# Minibinder variants against a PadR family regulator

The surface covered by this binder consists of helices and neighbouring loops on a PadR family transcriptional regulator from Hyphomicrobiales, with a mix of small, aromatic and charged side chains. The binder is a 74-residue minibinder.

Target sequence: MSDTLKQTEQVVMLAILRKQPDAYGVSIYEELEKRLNKAVPMATIYATLETLEKKGFVKSKQGQATAERGGRAKMFFEITGKGQMALNASLSALDRLREGTKLAGAMA

Starting binder sequence: HNRYAGYPYYFLWRLFRITLRVLREILGLPPESVSEALLRLIEQYMQEIVRAGFLSDDDDELEAAVREAIAANQ

Predicted complex (target, then binder):
Amino acid sequence: MSDTLKQTEQVVMLAILRKQPDAYGVSIYEELEKRLNKAVPMATIYATLETLEKKGFVKSKQGQATAERGGRAKMFFEITGKGQMALNASLSALDRLREGTKLAGAMA
Amino acid sequence: HNRYAGYPYYFLWRLFRITLRVLREILGLPPESVSEALLRLIEQYMQEIVRAGFLSDDDDELEAAVREAIAANQ
């Protein structure tokens, strides 16, 4: 129940996978907007990342400092092994539910 | 329209966390609480700070700016 992936969690984790090794708040936002043709609010993305990190599905890593000198490095996000297993399980369950249906051409 | 793209991502993450903490405090919410209403408020104030062009490496300055924005809307 608490470890079941919500749809928002699934899409954020997929965006992280697509953007690694450069998955951070804005790059995740832009990837989701491009792929979903709608904007997911930044606060929603960050709250989801916090939840996924608390569940152990995502980890944050402090990256290299950039041109913005203030001693702060980029905050990157990576899917953990536990997260990969949870995501695969969730997607496989959906695949089993879709199997044999007439939804084979429908992508939303 | 995406005002966030012009801001350093480390600033936006800090802004999110500070805004969340301050709103939970002001509204008397539990430390782990999350709701759609709370997320909408966070997004509102994050956008106000970014639209105003505010940028600081000092968390105390950023928190003060967030508290000021919230107070101005009460």
């Amino acid at each position: 129940m608490s470890d079941t992936l919500k749809q928002t969690e699934q899409v954020v984790m997929l965006a992280i996978l697509r953007k690694q090794p450069d998955a951070y708040g804005v790059s995740i936002y832009e990837e989701l907007e491009k792929r979903l043709n709608k904007a997911v609010p930044m606060a929603t993305i960050y709250a989801t990342l916090e939840t996924l990190e608390k569940k152990g599905f995502v980890k944050s890593k402090q990256g290299q400092a950039t041109a913005e000198r203030g001693g702060r490095a980029k905050m990157f996000f990576e899917i953990t092994g536990k997260g990969q297993m949870a995501l695969n399980a969730s997607l496989s369950a959906l695949d089993r539910l879709r199997e044999g249906t007439k939804l084979a051409g429908a992508m939303a | 329209h995406n005002r966030y793209a012009g801001y350093p991502y480390y600033f936006l993450w800090r802004l999110f966390r500070i805004t969340l903490r301050v709103l939970r405090e002001i509204l008397g919410l539990p430390p782990e609480s999350v709701s759609e209403a709370l997320l909408r408020l966070i997004e509102q104030y994050m956008q106000e700070i970014v639209r105003a062009g505010f940028l600081s490496d000092d968390d105390d300055e950023l928190e003060a700016a967030v508290r000021e924005a919230i107070a101005a809307n009460q």

All structures and outcomes here are computed, and none has been measured. Each candidate is built on and compared with the template, the best design so far. Substitutions always refer to the binder.

## 1. Asn2Tyr, Ala5Glu and Phe16Pro

This candidate is predicted to behave as a severely compromised binder. In the template, binder Asn2 rests against target Tyr29, Ala5 has no stable partner, and Phe16 covers target Ala43, Tyr46 and Ala47. The candidate cannot be placed reliably on the target. Proline removes an aromatic surface and may disrupt the first helix, though its effect is not isolated.

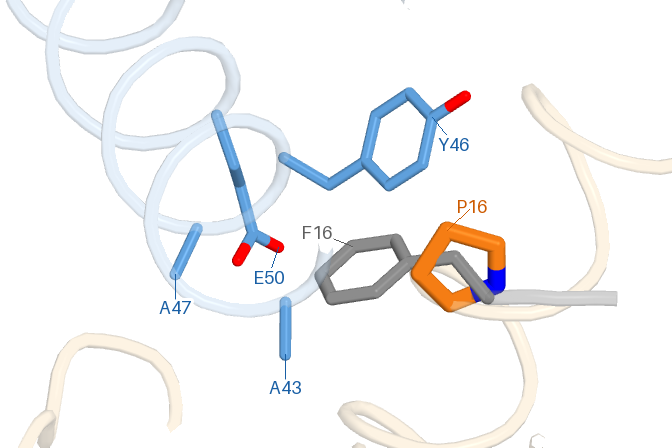
Phe16Pro beside target Ala43, Tyr46 and Ala47, with the old side chain gray, the new one orange and target residues blue. Dashes in these pictures mark polar contacts in a single prediction; the text follows the consensus of the predictions, so the two can differ.

## 2. Tyr9Phe and Glu43Gln

These substitutions are expected to leave the binder far less able to bind. In the template, binder Tyr9 lies against target Tyr24 and Lys74, while Glu43 hydrogen-bonds to the backbone of target Met42 and Ala43. Removing just a hydroxyl and a charge leaves no dependable binding arrangement, and either loss could be responsible.

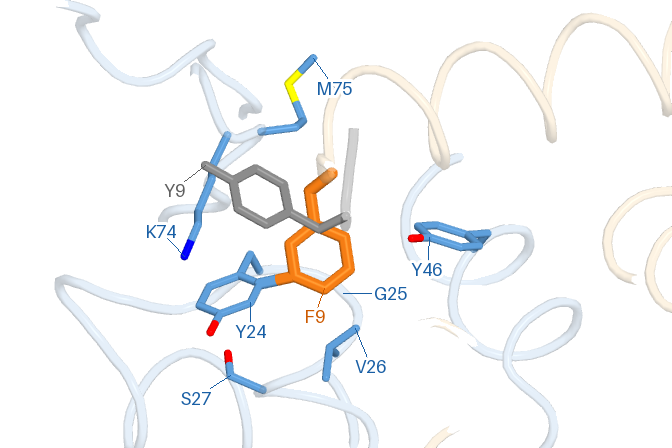
Tyr9Phe among target residues including Tyr24, Tyr46 and Lys74.

## 3. Tyr10Asp, Glu32Asp and Ser56Asp

Against the template, predicted binding is stronger. Binder Tyr10 leans on target Arg72, whereas Asp10 only grazes target Ala73. Binder Asp32 preserves the salt bridge to target Lys54, and position 56 has no lasting contact in either form. An acid may suit the basic loop around target Arg72, but credit cannot be assigned. All three substitutions enter the template.

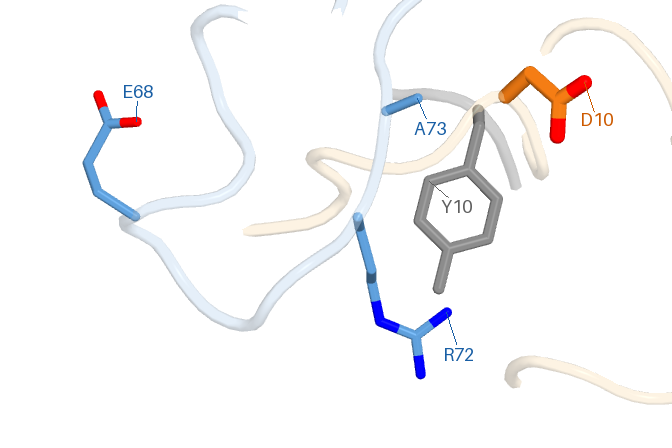
Tyr10Asp near target Glu68, Arg72 and Ala73.

## 4. Ile42Val

Ile42Val is modelled as an improved binder and is carried forward. Both side chains sit on the second helix against target Ala43, and elsewhere binder Trp13 loses contact with target Met75. Valine is one carbon smaller and may let the helix settle more comfortably, although the contacts show no clear gain.

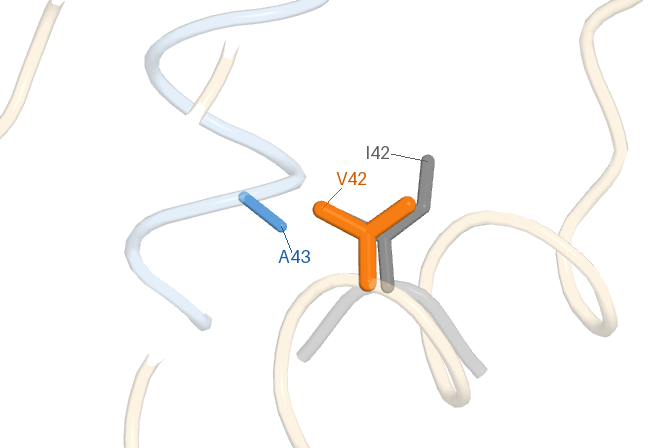
Ile42Val next to target Ala43.

## 5. Tyr9Asp, Trp13Glu and Met46Phe

This combination is predicted to make the binder much less able to bind. In the template, binder Tyr9 meets target Tyr24 and Lys74, Trp13 meets target Tyr46 and Glu50, and Met46 meets target Ala43 and Tyr46. No trustworthy complex emerges for the candidate. Disturbed packing around target Tyr46 is a plausible cause, since one neighbour becomes charged and another bulkier.

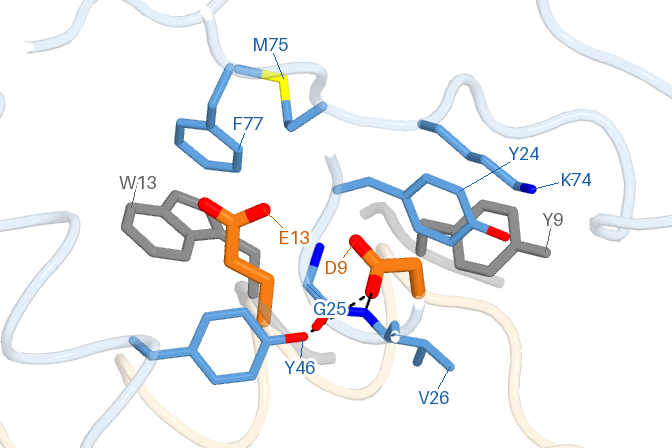
Tyr9Asp and Trp13Glu with target Tyr24, Tyr46, Lys74 and Phe77.

## 6. Ala5Asp and Arg17Tyr

Relative to the template, computed binding is far weaker. Binder Ala5 brushes target Glu30, and Asp5 puts a like charge beside it. Binder Arg17 lightly touches target Glu50, and Tyr17 packs there more fully but carries no positive charge. Both changes plausibly worsen the electrostatic match to these target acids.

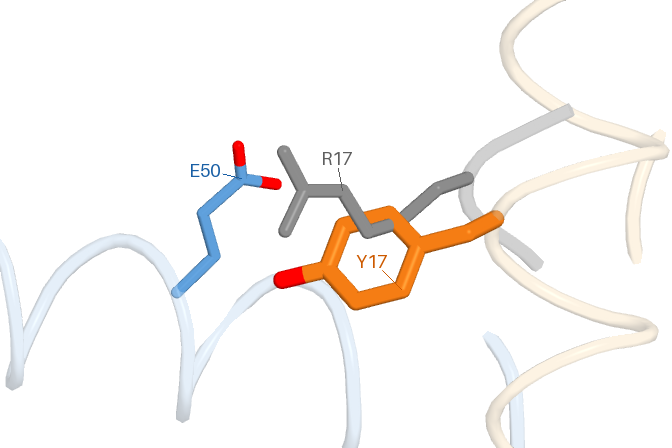
Arg17Tyr beside target Glu50.

## 7. Pro8Ser and Val42Met

The candidate behaves in the prediction as a badly impaired binder. In the template, binder Pro8 skims target Arg69 and Arg72, and Val42 sits against target Ala43. After substitution, the binder's placement is uncertain. Methionine may be too long at position 42, consistent with the advantage of valine over isoleucine, but Ser8 could contribute.

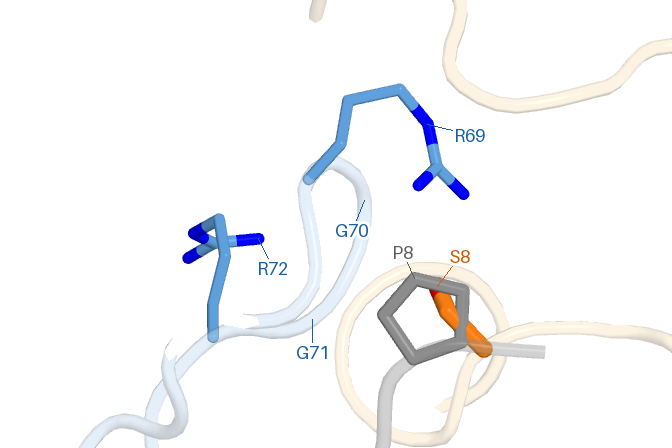
Pro8Ser alongside the target loop from Arg69 to Arg72.

## 8. Ile26Glu and Ala52Gln

This pair is expected to leave the binder less able to bind. Neither position holds a stable target contact before or after, so the interface offers no explanation. Polar replacements for nonpolar residues in the two helices might unsettle the binder's own fold.

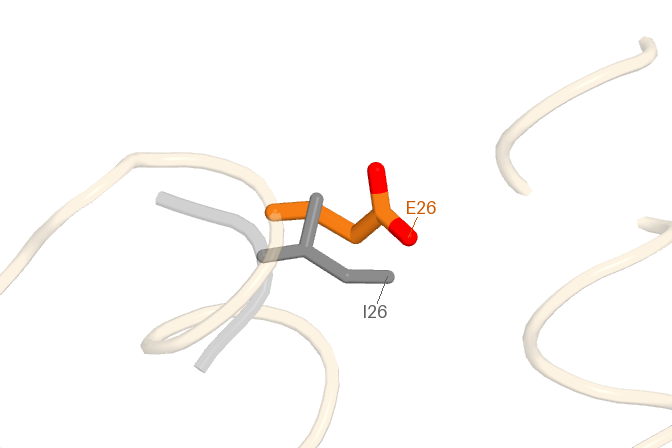
Ile26Glu, with no target residue near enough to draw.

## 9. Gly6Pro and Pro8Gly

Compared with the template, predicted binding is about equivalent. Binder position 6 remains without a steady partner, while position 8 trades glancing contacts with target Arg69 and Arg72 for one with target Ala73. These loop side chains seem to contribute little directly. The template is unchanged.

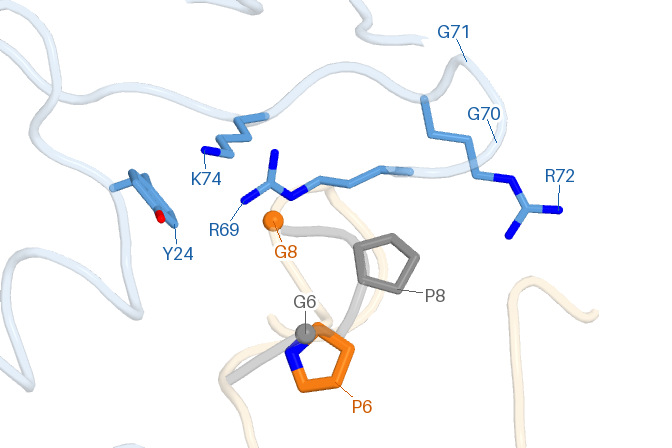
Gly6Pro and Pro8Gly near target Tyr24, Arg69, Arg72 and Lys74.

## 10. Asp10Glu

Asp10Glu is modelled as a poorer binder and is not kept. Binder Asp10 has no persistent contact in the current template. The longer Glu10 just reaches target Arg72 and Ala73, and binder Tyr9 gains a hydrogen bond to the backbone of target Met75. These contacts do not explain the decline, but charge alone evidently does not decide this position.

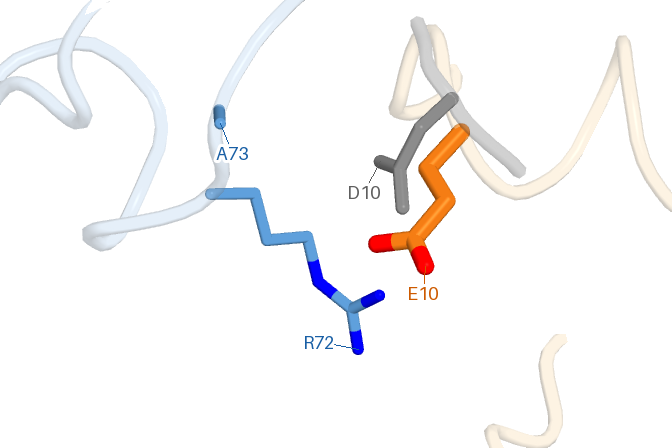
Asp10Glu beside target Arg72 and Ala73.

## 11. Ala5Tyr and Tyr9Ser

Together these are predicted to leave the binder better able to bind, and both join the template. Binder Tyr5 only brushes target Glu30, as alanine does, and also grazes target Val26. Binder Ser9 keeps the contacts with target Tyr24 and Lys74, adding packing and a backbone hydrogen bond with target Met75. Elsewhere, binder His1 hydrogen-bonds to target Glu30, and Trp13 regains target Met75. A smaller polar residue may fit position 9 better, though Tyr5 could share the credit.

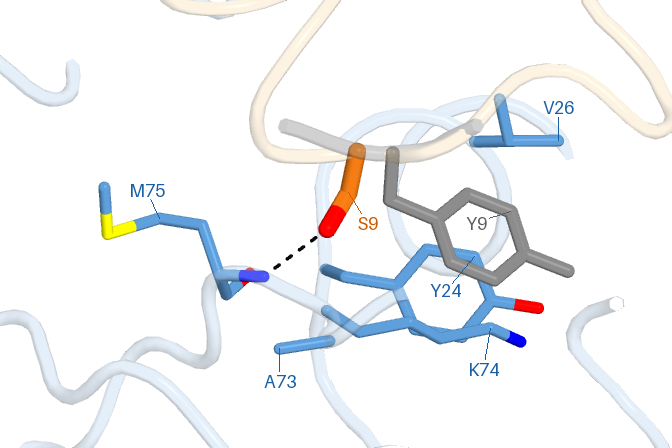
Tyr9Ser with target Tyr24, Lys74 and Met75.

## 12. Tyr5Val and Glu43Met

Set against the template, modelled binding is far weaker. Binder Tyr5 has only light contacts to lose, whereas Glu43 rests on target Pro41 and bonds to the backbone of target Met42 and Ala43. The candidate has no reliable docked position. Methionine cannot replace those hydrogen bonds, and the result echoes candidate 2, although neither changes Glu43 alone.

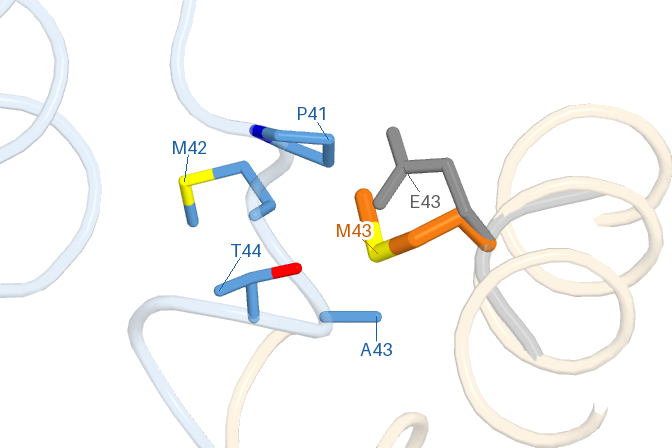
Glu43Met, laid onto the earlier design's pose, beside target Pro41 through Thr44.

## 13. Arg3Pro and Ser9Glu

This candidate is predicted to be an improved binder and becomes the template. Binder Arg3 has no stable partner, whereas Pro3 lies against target Tyr29. Binder Glu9 gives up serine's contacts with target Met75 but hydrogen-bonds to target Tyr46 and the backbone of target Gly25 and Val26. Its carboxylate probably suits the backbone NH groups at the start of that target helix.

Nearby, binder Asn2 replaces His1 in bonding to target Glu30, and binder Asp10 forms a salt bridge with target Arg72. Binder Met46 gains target Met42, while Trp13 loses target Met75 and Phe77. The benefit belongs to the pair of substitutions.

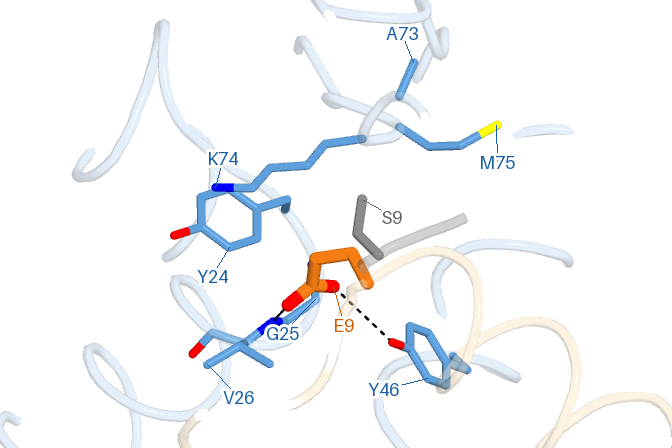
Ser9Glu among target Tyr24, Gly25, Val26 and Tyr46.

## 14. Asn2His, Glu9Lys and Glu43Asp

These substitutions are expected to leave the binder far less able to bind. Binder His2 keeps the hydrogen bond to target Glu30, and Asp43 keeps those to the target backbone. Binder Lys9, however, loses glutamate's hydrogen bonds and brings a positive charge near target Lys74. Binder Pro3 also leaves target Tyr29, and Asp10 loses its salt bridge. Charge reversal is the likeliest cause, though it is not tested alone.

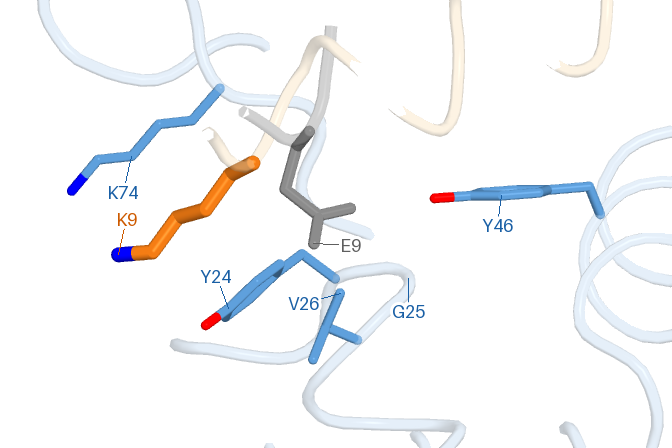
Glu9Lys with target Gly25, Val26, Tyr46 and Lys74.

## 15. Leu12Ile and Phe16Trp

Versus the template, computed binding is roughly equivalent. Binder Ile12 touches target Tyr46 as leucine does. Binder Trp16 retains phenylalanine's partners, reaches target Glu50 and hydrogen-bonds to the backbone of target Ala43. Losses may offset these gains: binder Asp10 loses its salt bridge, Trp13 leaves target Glu50, and Met46 leaves target Met42. Neither substitution is kept.

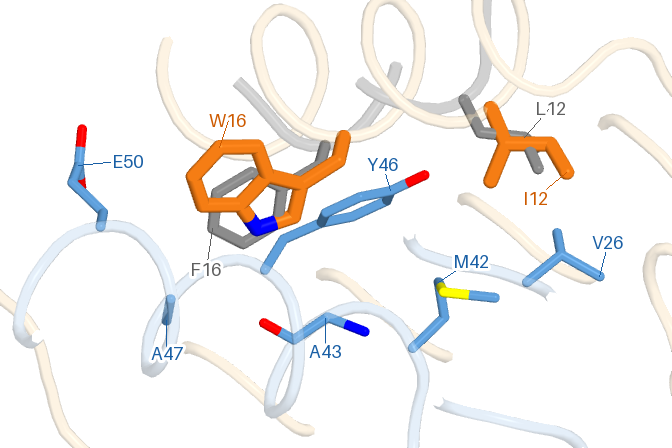
Leu12Ile and Phe16Trp near target Ala43, Tyr46, Ala47 and Glu50.

## 16. Leu12Phe

Leu12Phe is modelled as a greatly compromised binder. Binder Phe12 keeps leucine's contact with target Tyr46 and adds target Val26, while Trp13 gains target Phe77. However, binder Met46 loses its packing against target Met42, Ala43 and Tyr46. The larger ring seems to wedge part of the second helix away from the target.

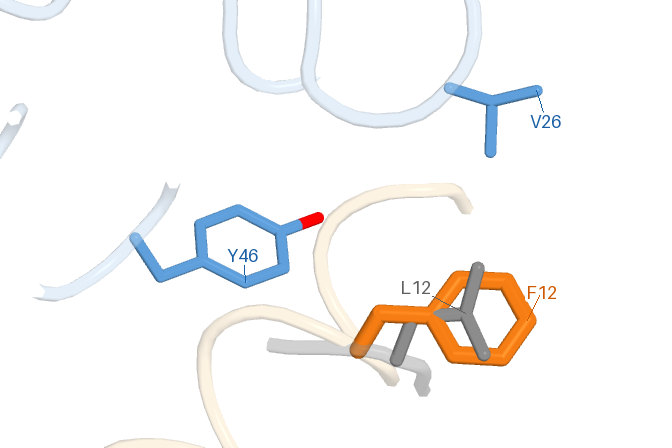
Leu12Phe beside target Val26 and Tyr46.

## The final design

Candidate 13 is the best overall, with a confidently modelled interface and far better predicted binding than the start. It carries Arg3Pro, Ala5Tyr, Tyr9Glu, Tyr10Asp, Glu32Asp, Ile42Val and Ser56Asp.

Final binder sequence: HNPYYGYPEDFLWRLFRITLRVLREILGLPPDSVSEALLRLVEQYMQEIVRAGFLDDDDDELEAAVREAIAANQ

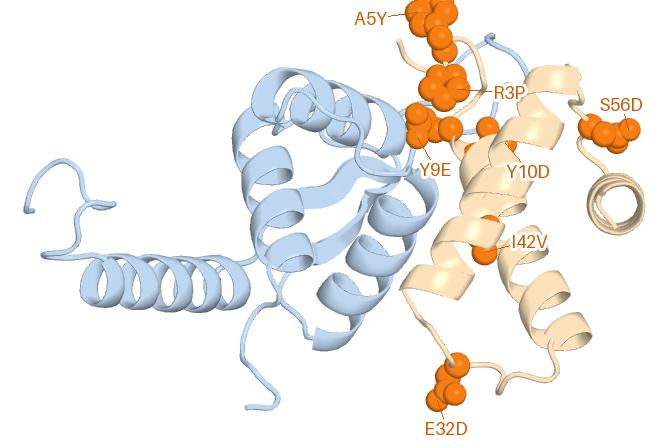
The final complex, with the target pale blue, the binder pale orange and side chains that differ from the start as orange spheres.

## What this target wants from a binder

The predictions favor a nonpolar patch over target Ala43, Tyr46 and Ala47, supplied by binder Leu12, Trp13, Phe16, Leu39, Val42 and Met46. Single substitutions show that size matters here: valine outperforms isoleucine at position 42, and leucine far outperforms phenylalanine at position 12. Binder Ile12 and Trp16 are tolerated together.

Around that patch, they favor glutamates at binder positions 9 and 43 that hydrogen-bond to the target backbone, although this evidence comes from combined substitutions. Aspartate is preferred to glutamate at position 10, near target Arg72. Binder Asn2 and Pro3 cover target Tyr29, and binder Arg17 pairs with target Glu50.

The predictions disfavor candidates that put like charges beside target Glu30 or Lys74, remove the acid at binder position 43, crowd the central patch, or replace its aromatic residues with proline or a charged side chain.